Editing a nanobody against a STAS/SEC14 domain-containing protein

The target is a STAS/SEC14 domain-containing protein from Thermodesulfobacteriota: MGATVRQESSGILVVNISGGLLKEEMDGIQAAAMKRFGPQENARVLVVIESDFRGWVGDEAWNDMSFFIEHGDKIAKIAIVGDPKWETRMLMFAGAGFRRAPVKYFASGRLNEAYAWLG

The starting nanobody, numbered sequentially along its chain: QVQLVESGGGLVQAGGSLRLSCAASGRTFSTYTMAWFRQAPGKEREFVAAVYVRGNTFYADSVKGRFTISRDNAKNTVFLQMNSLKPEDTAVYYCAAIKNPYGMLFPSRIDYWGQGTQVTVSS

Predicted complex (target, then binder):
Amino acid sequence: MGATVRQESSGILVVNISGGLLKEEMDGIQAAAMKRFGPQENARVLVVIESDFRGWVGDEAWNDMSFFIEHGDKIAKIAIVGDPKWETRMLMFAGAGFRRAPVKYFASGRLNEAYAWLG
Amino acid sequence: QVQLVESGGGLVQAGGSLRLSCAASGRTFSTYTMAWFRQAPGKEREFVAAVYVRGNTFYADSVKGRFTISRDNAKNTVFLQMNSLKPEDTAVYYCAAIKNPYGMLFPSRIDYWGQGTQVTVSS
């Protein structure tokens, strides 16, 4: 499994991404995350890119992520932690500038800064 | 359908500047993310810059600080201001209109491309 989601006691949703990411895996993560959203626009999301992440699988399948972005109005902030080589592509993937919520990337050694930024 | 026509390419000495334009014909220009890609001889087409519907921008690392993308929705035009040009910027530059936000990650998902305009940077 290249993607998982869990909710910490703080309320932060943590998504871990590893290996080759399949569209079906990301769809499942989005569906699971939506079940955990409350009625308010206050969800805080941490995305952790594992060291074995090697990119997206099957570019043909990645034809519609706009649903989550268009309906992601319940997300207040997204922090992404991972190897700097993935920063630009992960910001594009997470919809930085597309969504109203701020999206910020942190290098792997700065997990505590990511948590502090999420609040 | 959307048609894209690039202009503004040419020959320039290293350190010089060029401004590329991409005129779009067709409805709903304002609903597309607009991007520039480039292709050097013998290489794959690579991402250069994008301007999203909301006006935010992304740049390839190799051009950050030197290139500026902008759009004029009233004129259905996207621009690429290219400063401090280097010989490695030599390429055919293509305009793209992207409806699927993943198009920048996966160029095979891009439906609309311009014909390209040549930029040559001499040393």

All structures and binding effects here are computed predictions, not measurements.

1. N100G with P101D comes out level with the starting design in the prediction. In the binder's CDR3, Asn100 hydrogen-bonds to the backbone of target Trp62 and touches Asn63, while glycine holds no steady contact. Asp101 meets target Phe98, as proline does. The pose shifts, loosening binder Tyr102 and Leu105, but new contacts from binder Asp61 and Met104 may compensate. The start remains the running best.

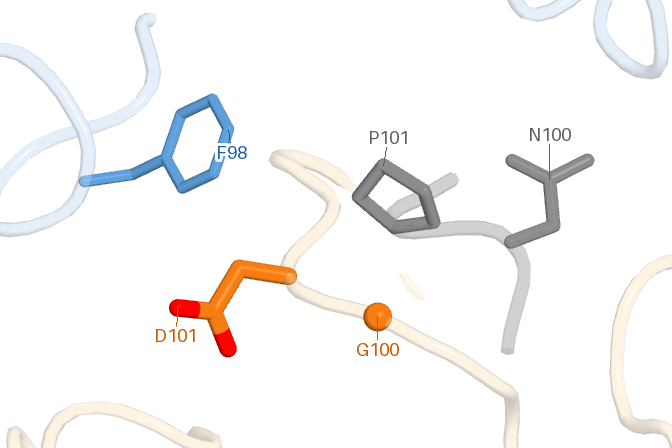
N100G and P101D near target Phe98, with the old binder laid onto the new pose, old side chains gray, new ones orange and target residues blue. In every panel, a dashed line is a polar contact in that particular model; the text goes by what most predictions agree on, which may be fewer bonds.

2. Y102P with R109K comes out behind. In CDR3, Tyr102 rests against target Trp62, Met65 and Phe93, and Arg109 against Glu60. The variant has no reliable pose, so its contacts are unknown. Lysine keeps the charge, making proline the likelier problem: it removes an aromatic ring and constrains the backbone.

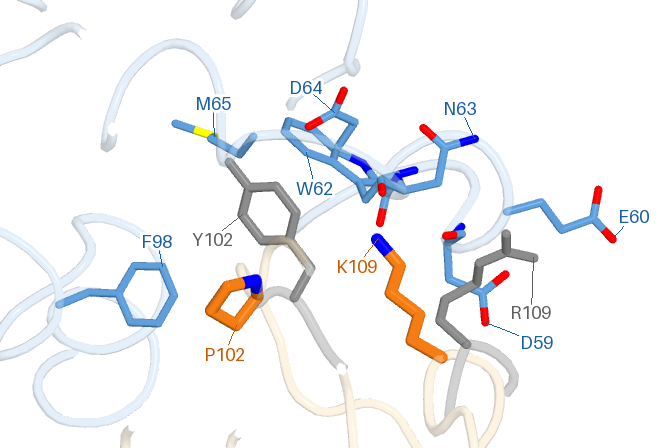
Y102P and R109K laid onto the earlier pose, near target Glu60, Trp62 and Met65.

3. F106L with S108D falls behind in the prediction. CDR3's Phe106 lies against target Trp56, Asp59 and Trp62, while Ser108 grazes Asp59. The new placement is uncertain, but leucine may cover the tryptophans less well, and Asp108 could repel the target's aspartate.

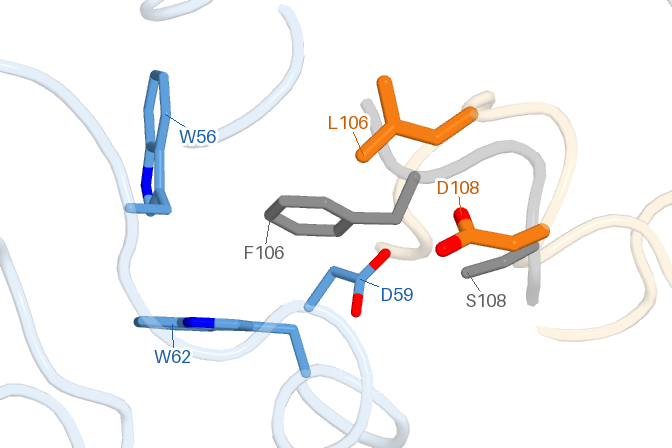
F106L and S108D laid onto the earlier pose, beside target Trp56, Asp59 and Trp62.

4. N56G with N100L comes out ahead and becomes the running best. Binder position 56, in CDR2, only skims the target around Gly97 before and after. At position 100, leucine gives up the hydrogen bond to target Trp62 and the contact with Asn63, settling against Met65 instead. Pairing nonpolar side chains plausibly helps, although neither edit is tested alone. Both carry forward.

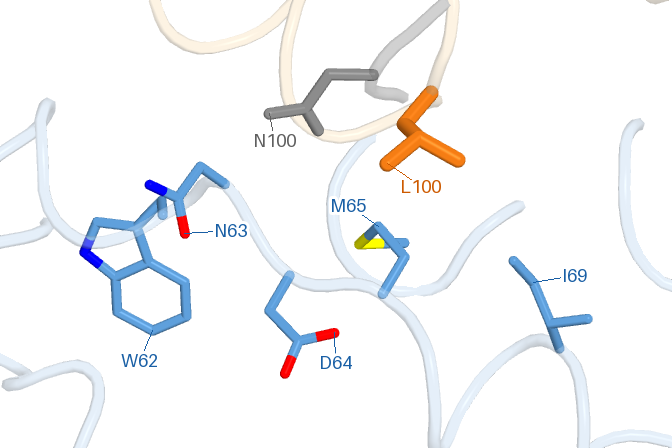
N100L with target Trp62, Asn63 and Met65.

5. Y102V with R109Y lands far behind the new running best. There, binder Tyr102 touches target Met65 and Phe93, and binder Arg109 lies along the acidic Asp59 and Glu60. The edits shrink one side chain and swap the other's flexible, charged arm for a ring. Without a dependable pose, the loss cannot be assigned to either.

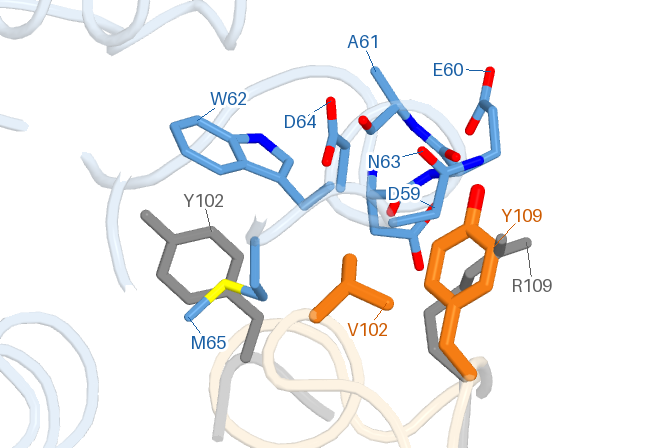
Y102V and R109Y laid onto the earlier pose, near target Asp59, Glu60 and Met65.

6. With F58W and F106Q, the variant comes out far behind. CDR2's Phe58 sits against target Thr88, Leu91, Met92 and Ala96, where tryptophan may be too bulky. Glutamine at binder position 106 replaces the ring beside target Trp56 and Trp62 with a polar amide. Either could hurt, and the modelled arrangement is too uncertain to separate them.

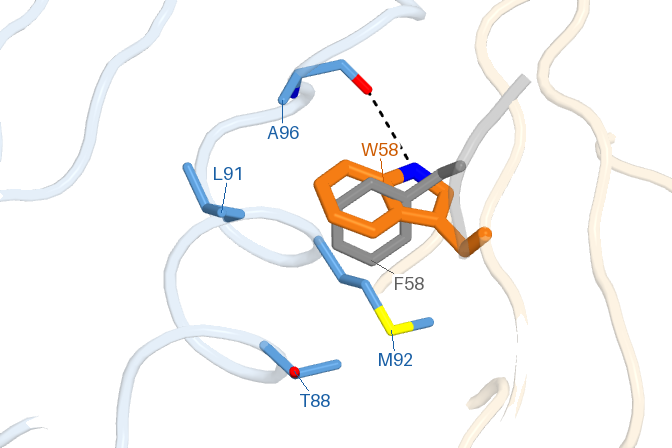
F58W among target Thr88, Leu91, Met92 and Ala96.

7. Y52R with F106W also finishes far behind. Tyr52, in CDR2, hydrogen-bonds to the backbone of target Ala96 and leans on Gly97 and Phe98. No trustworthy pose emerges, but arginine may bring an unpaired charge to this uncharged patch, while Trp106 could crowd the space that phenylalanine occupies.

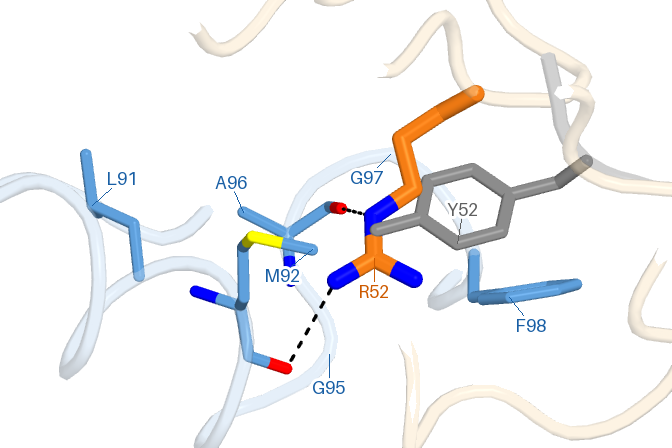
Y52R near target Ala96, Gly97 and Phe98.

8. Y102R with R109S puts the variant far behind in the prediction. A charged group replaces the binder's ring beside target Met65 and Phe93, and a short serine replaces the arginine beside Asp59 and Glu60. The new contacts are unresolved, though charge against a nonpolar surface is a reasonable suspect.

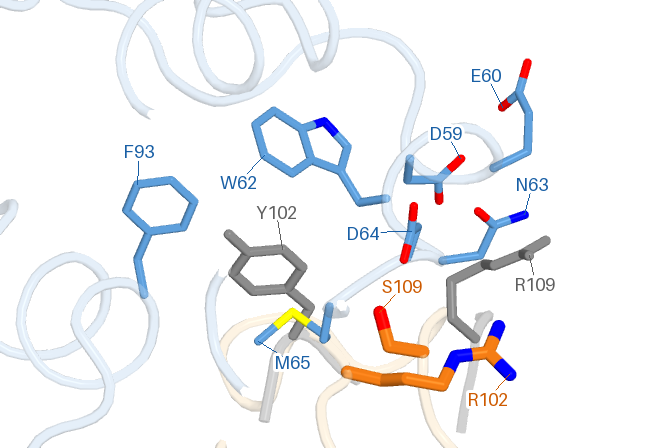
Y102R and R109S laid onto the earlier pose, near target Asp59, Glu60, Met65 and Phe93.

9. T57H with P101W comes out about even and is not kept. CDR2 position 57 just brushes target Gly97 either way. Binder Trp101 retains proline's contacts with target Met65 and Phe98 and also reaches Phe68, Phe93, Ala94 and Gly95. The contacts do not explain why this wider footprint brings no predicted gain.

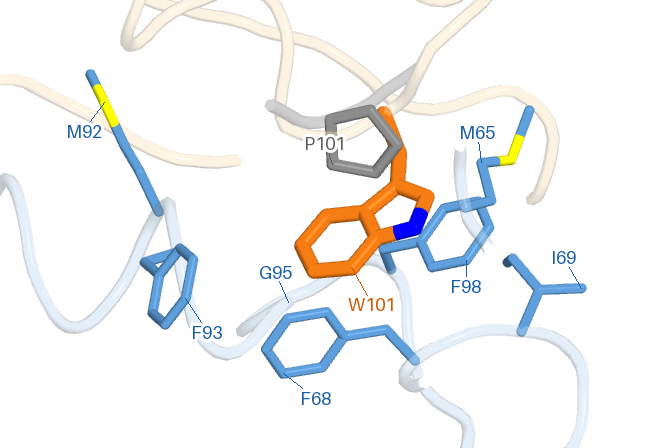
P101W with target Met65, Phe68, Phe93 and Phe98.

10. T57I with Y102V roughly ties with the running best, which stays. Binder Ile57 has no steady contact, while Val102 keeps target Met65 and Phe93 and adds Trp62. Binder Tyr52 moves its hydrogen bond from the backbone of target Ala96 to that of Met92. A smaller nonpolar residue can evidently serve at 102, which casts suspicion on R109Y in variant 5, unless T57I compensates here.

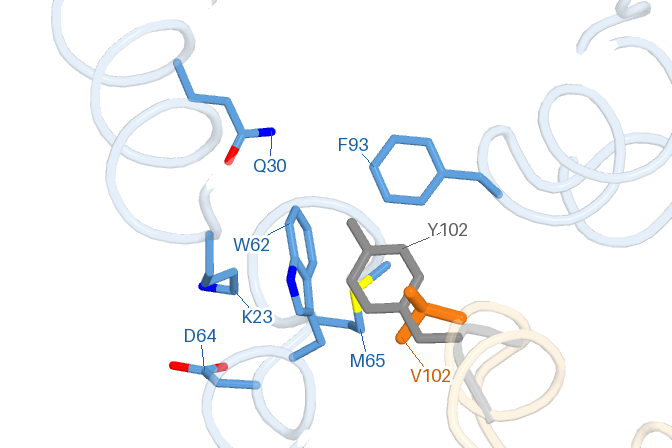
Y102V beside target Trp62, Met65 and Phe93.

11. F58L with F106L comes out behind. The binder loses its rings against target Leu91 and Met92 at position 58, and against Trp56 and Trp62 at position 106, and cannot be placed with confidence. Both variants containing F106L trail, suggesting that nonpolar character alone is not enough there.

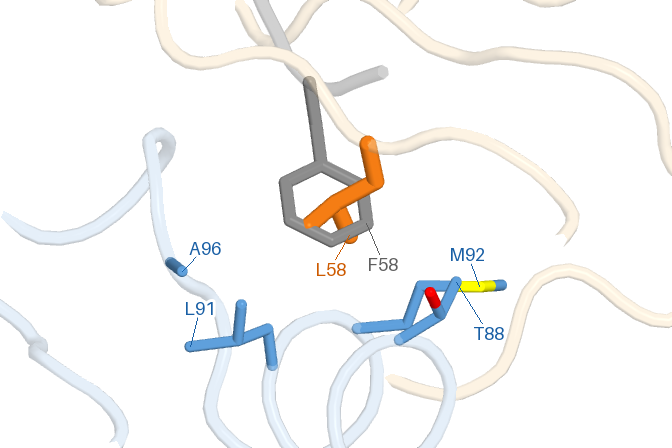
F58L near target Thr88, Leu91, Met92 and Ala96.

12. T57S with Y102R drops far behind, leaving no clear pose. Binder Thr57 hardly reaches the target, and serine is a mild replacement. As in variant 8, the likelier cause is arginine's charge beside target Met65 and Phe93.

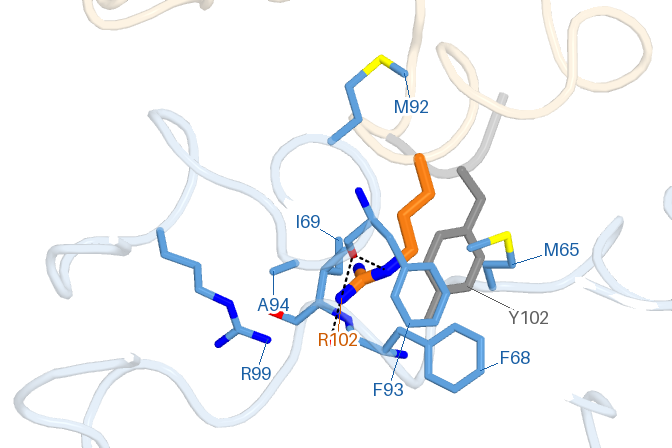
Y102R with target Met65, Phe68 and Phe93.

13. For L100K with L105N, the prediction is far behind the running best. In CDR3, Leu100 touches target Met65, and Leu105 nestles against Trp56, Arg89, Met92 and Phe93. The variant's contacts cannot be read reliably, but making both leucines charged or polar probably sacrifices hydrophobic burial.

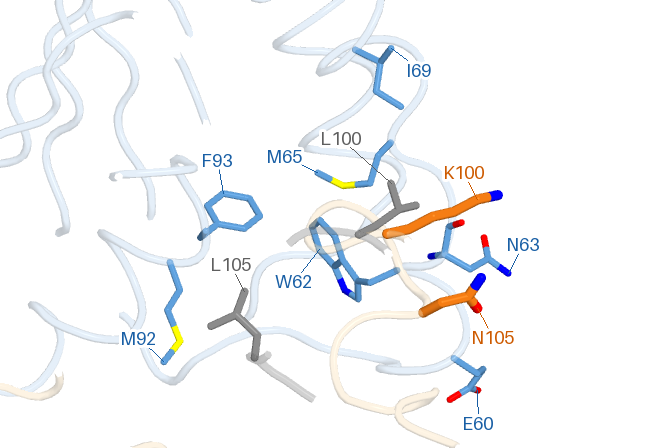
L100K and L105N laid onto the earlier pose, near target Met65, Met92 and Phe93.

14. Y102E with S108T comes out far behind. Glutamate puts a negative charge where binder Tyr102 meets target Met65 and Phe93. Threonine keeps a hydroxyl, but its added methyl might disturb binder Ser108's hydrogen bond to target Asp59. The pose is unsettled, though the result fits a dislike of either charge at 102.

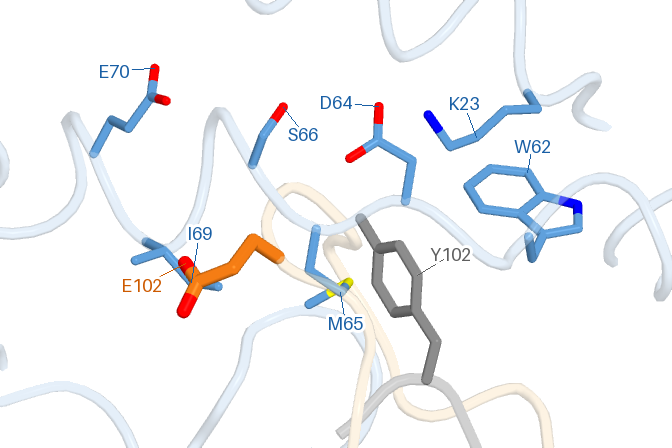
Y102E laid onto the earlier pose, near target Trp62, Asp64 and Met65.

15. Y52S with R54K ends up behind. In CDR2, Arg54 only grazes target Phe98, and lysine preserves its charge. Serine is probably too short to replace Tyr52 along target Ala96, Gly97 and Phe98, although there is no firm pose to confirm this.

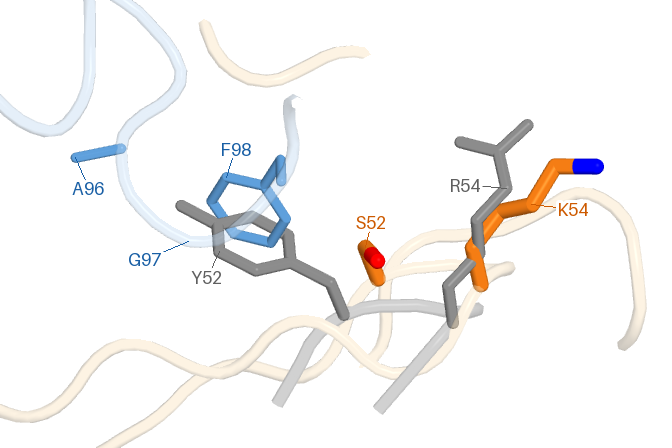
Y52S and R54K beside target Ala96, Gly97 and Phe98.

16. F58H with R109V comes out far ahead in the prediction, and both edits are kept. Binder His58 loses phenylalanine's contact with target Thr88 but retains Leu91, Met92 and Ala96. It also hydrogen-bonds to Ala96's backbone, while binder Tyr52 loses its bond there. Val109 touches target Asn63 instead of Asp59 and Glu60, and binder Pro101 and Ser108 gain packing against target Phe68 and Asp59, respectively. A compact ring with a polar nitrogen may suit position 58, and valine may let CDR3 settle better, but their contributions cannot be separated.

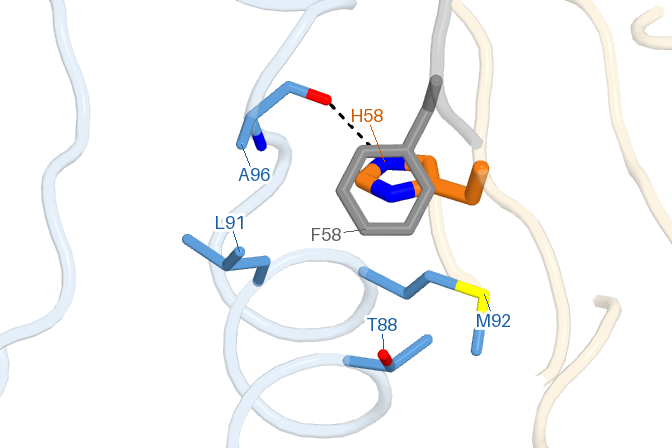
F58H with target Thr88, Leu91, Met92 and Ala96.

The overall best is variant 16, carrying N56G, F58H, N100L and R109V. It comes out far ahead of the start, with moderate confidence in its predicted interface: QVQLVESGGGLVQAGGSLRLSCAASGRTFSTYTMAWFRQAPGKEREFVAAVYVRGGTHYADSVKGRFTISRDNAKNTVFLQMNSLKPEDTAVYYCAAIKLPYGMLFPSVIDYWGQGTQVTVSS

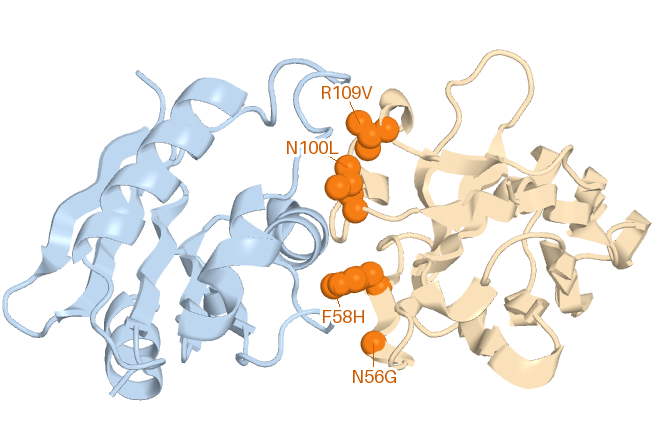
The final complex, with the target pale blue, the binder pale orange and side chains that differ from the start as orange spheres.

The predictions favor a binder that covers this target's methionines and aromatic residues with largely nonpolar side chains. In CDR3, that means leucine at 100 against target Met65, Pro101 against Phe68 and Phe98, and tyrosine or valine at 102 near Trp62 and Phe93. Binder Met104 and Leu105, with framework Phe47, cover target Met92. Phenylalanine appears preferred at 106, against target Trp56 and Trp62, though every replacement comes paired with another edit.

Around this core, the favored binder has rings at 52 and 58 and a small nonpolar residue at 109. Its modelled hydrogen bonds run from His58 to target Ala96's backbone, Tyr102 to target Asp64's backbone, Ser108 to target Asp59, and framework Asp61 and Lys64 to target Thr88.

On the binder, the predictions argue against charge or proline at 102, replacing Tyr52 or Phe106, making Leu100 and Leu105 polar together, and probably tyrosine at 109. Extra bulk at 101 widens the contact without a predicted benefit.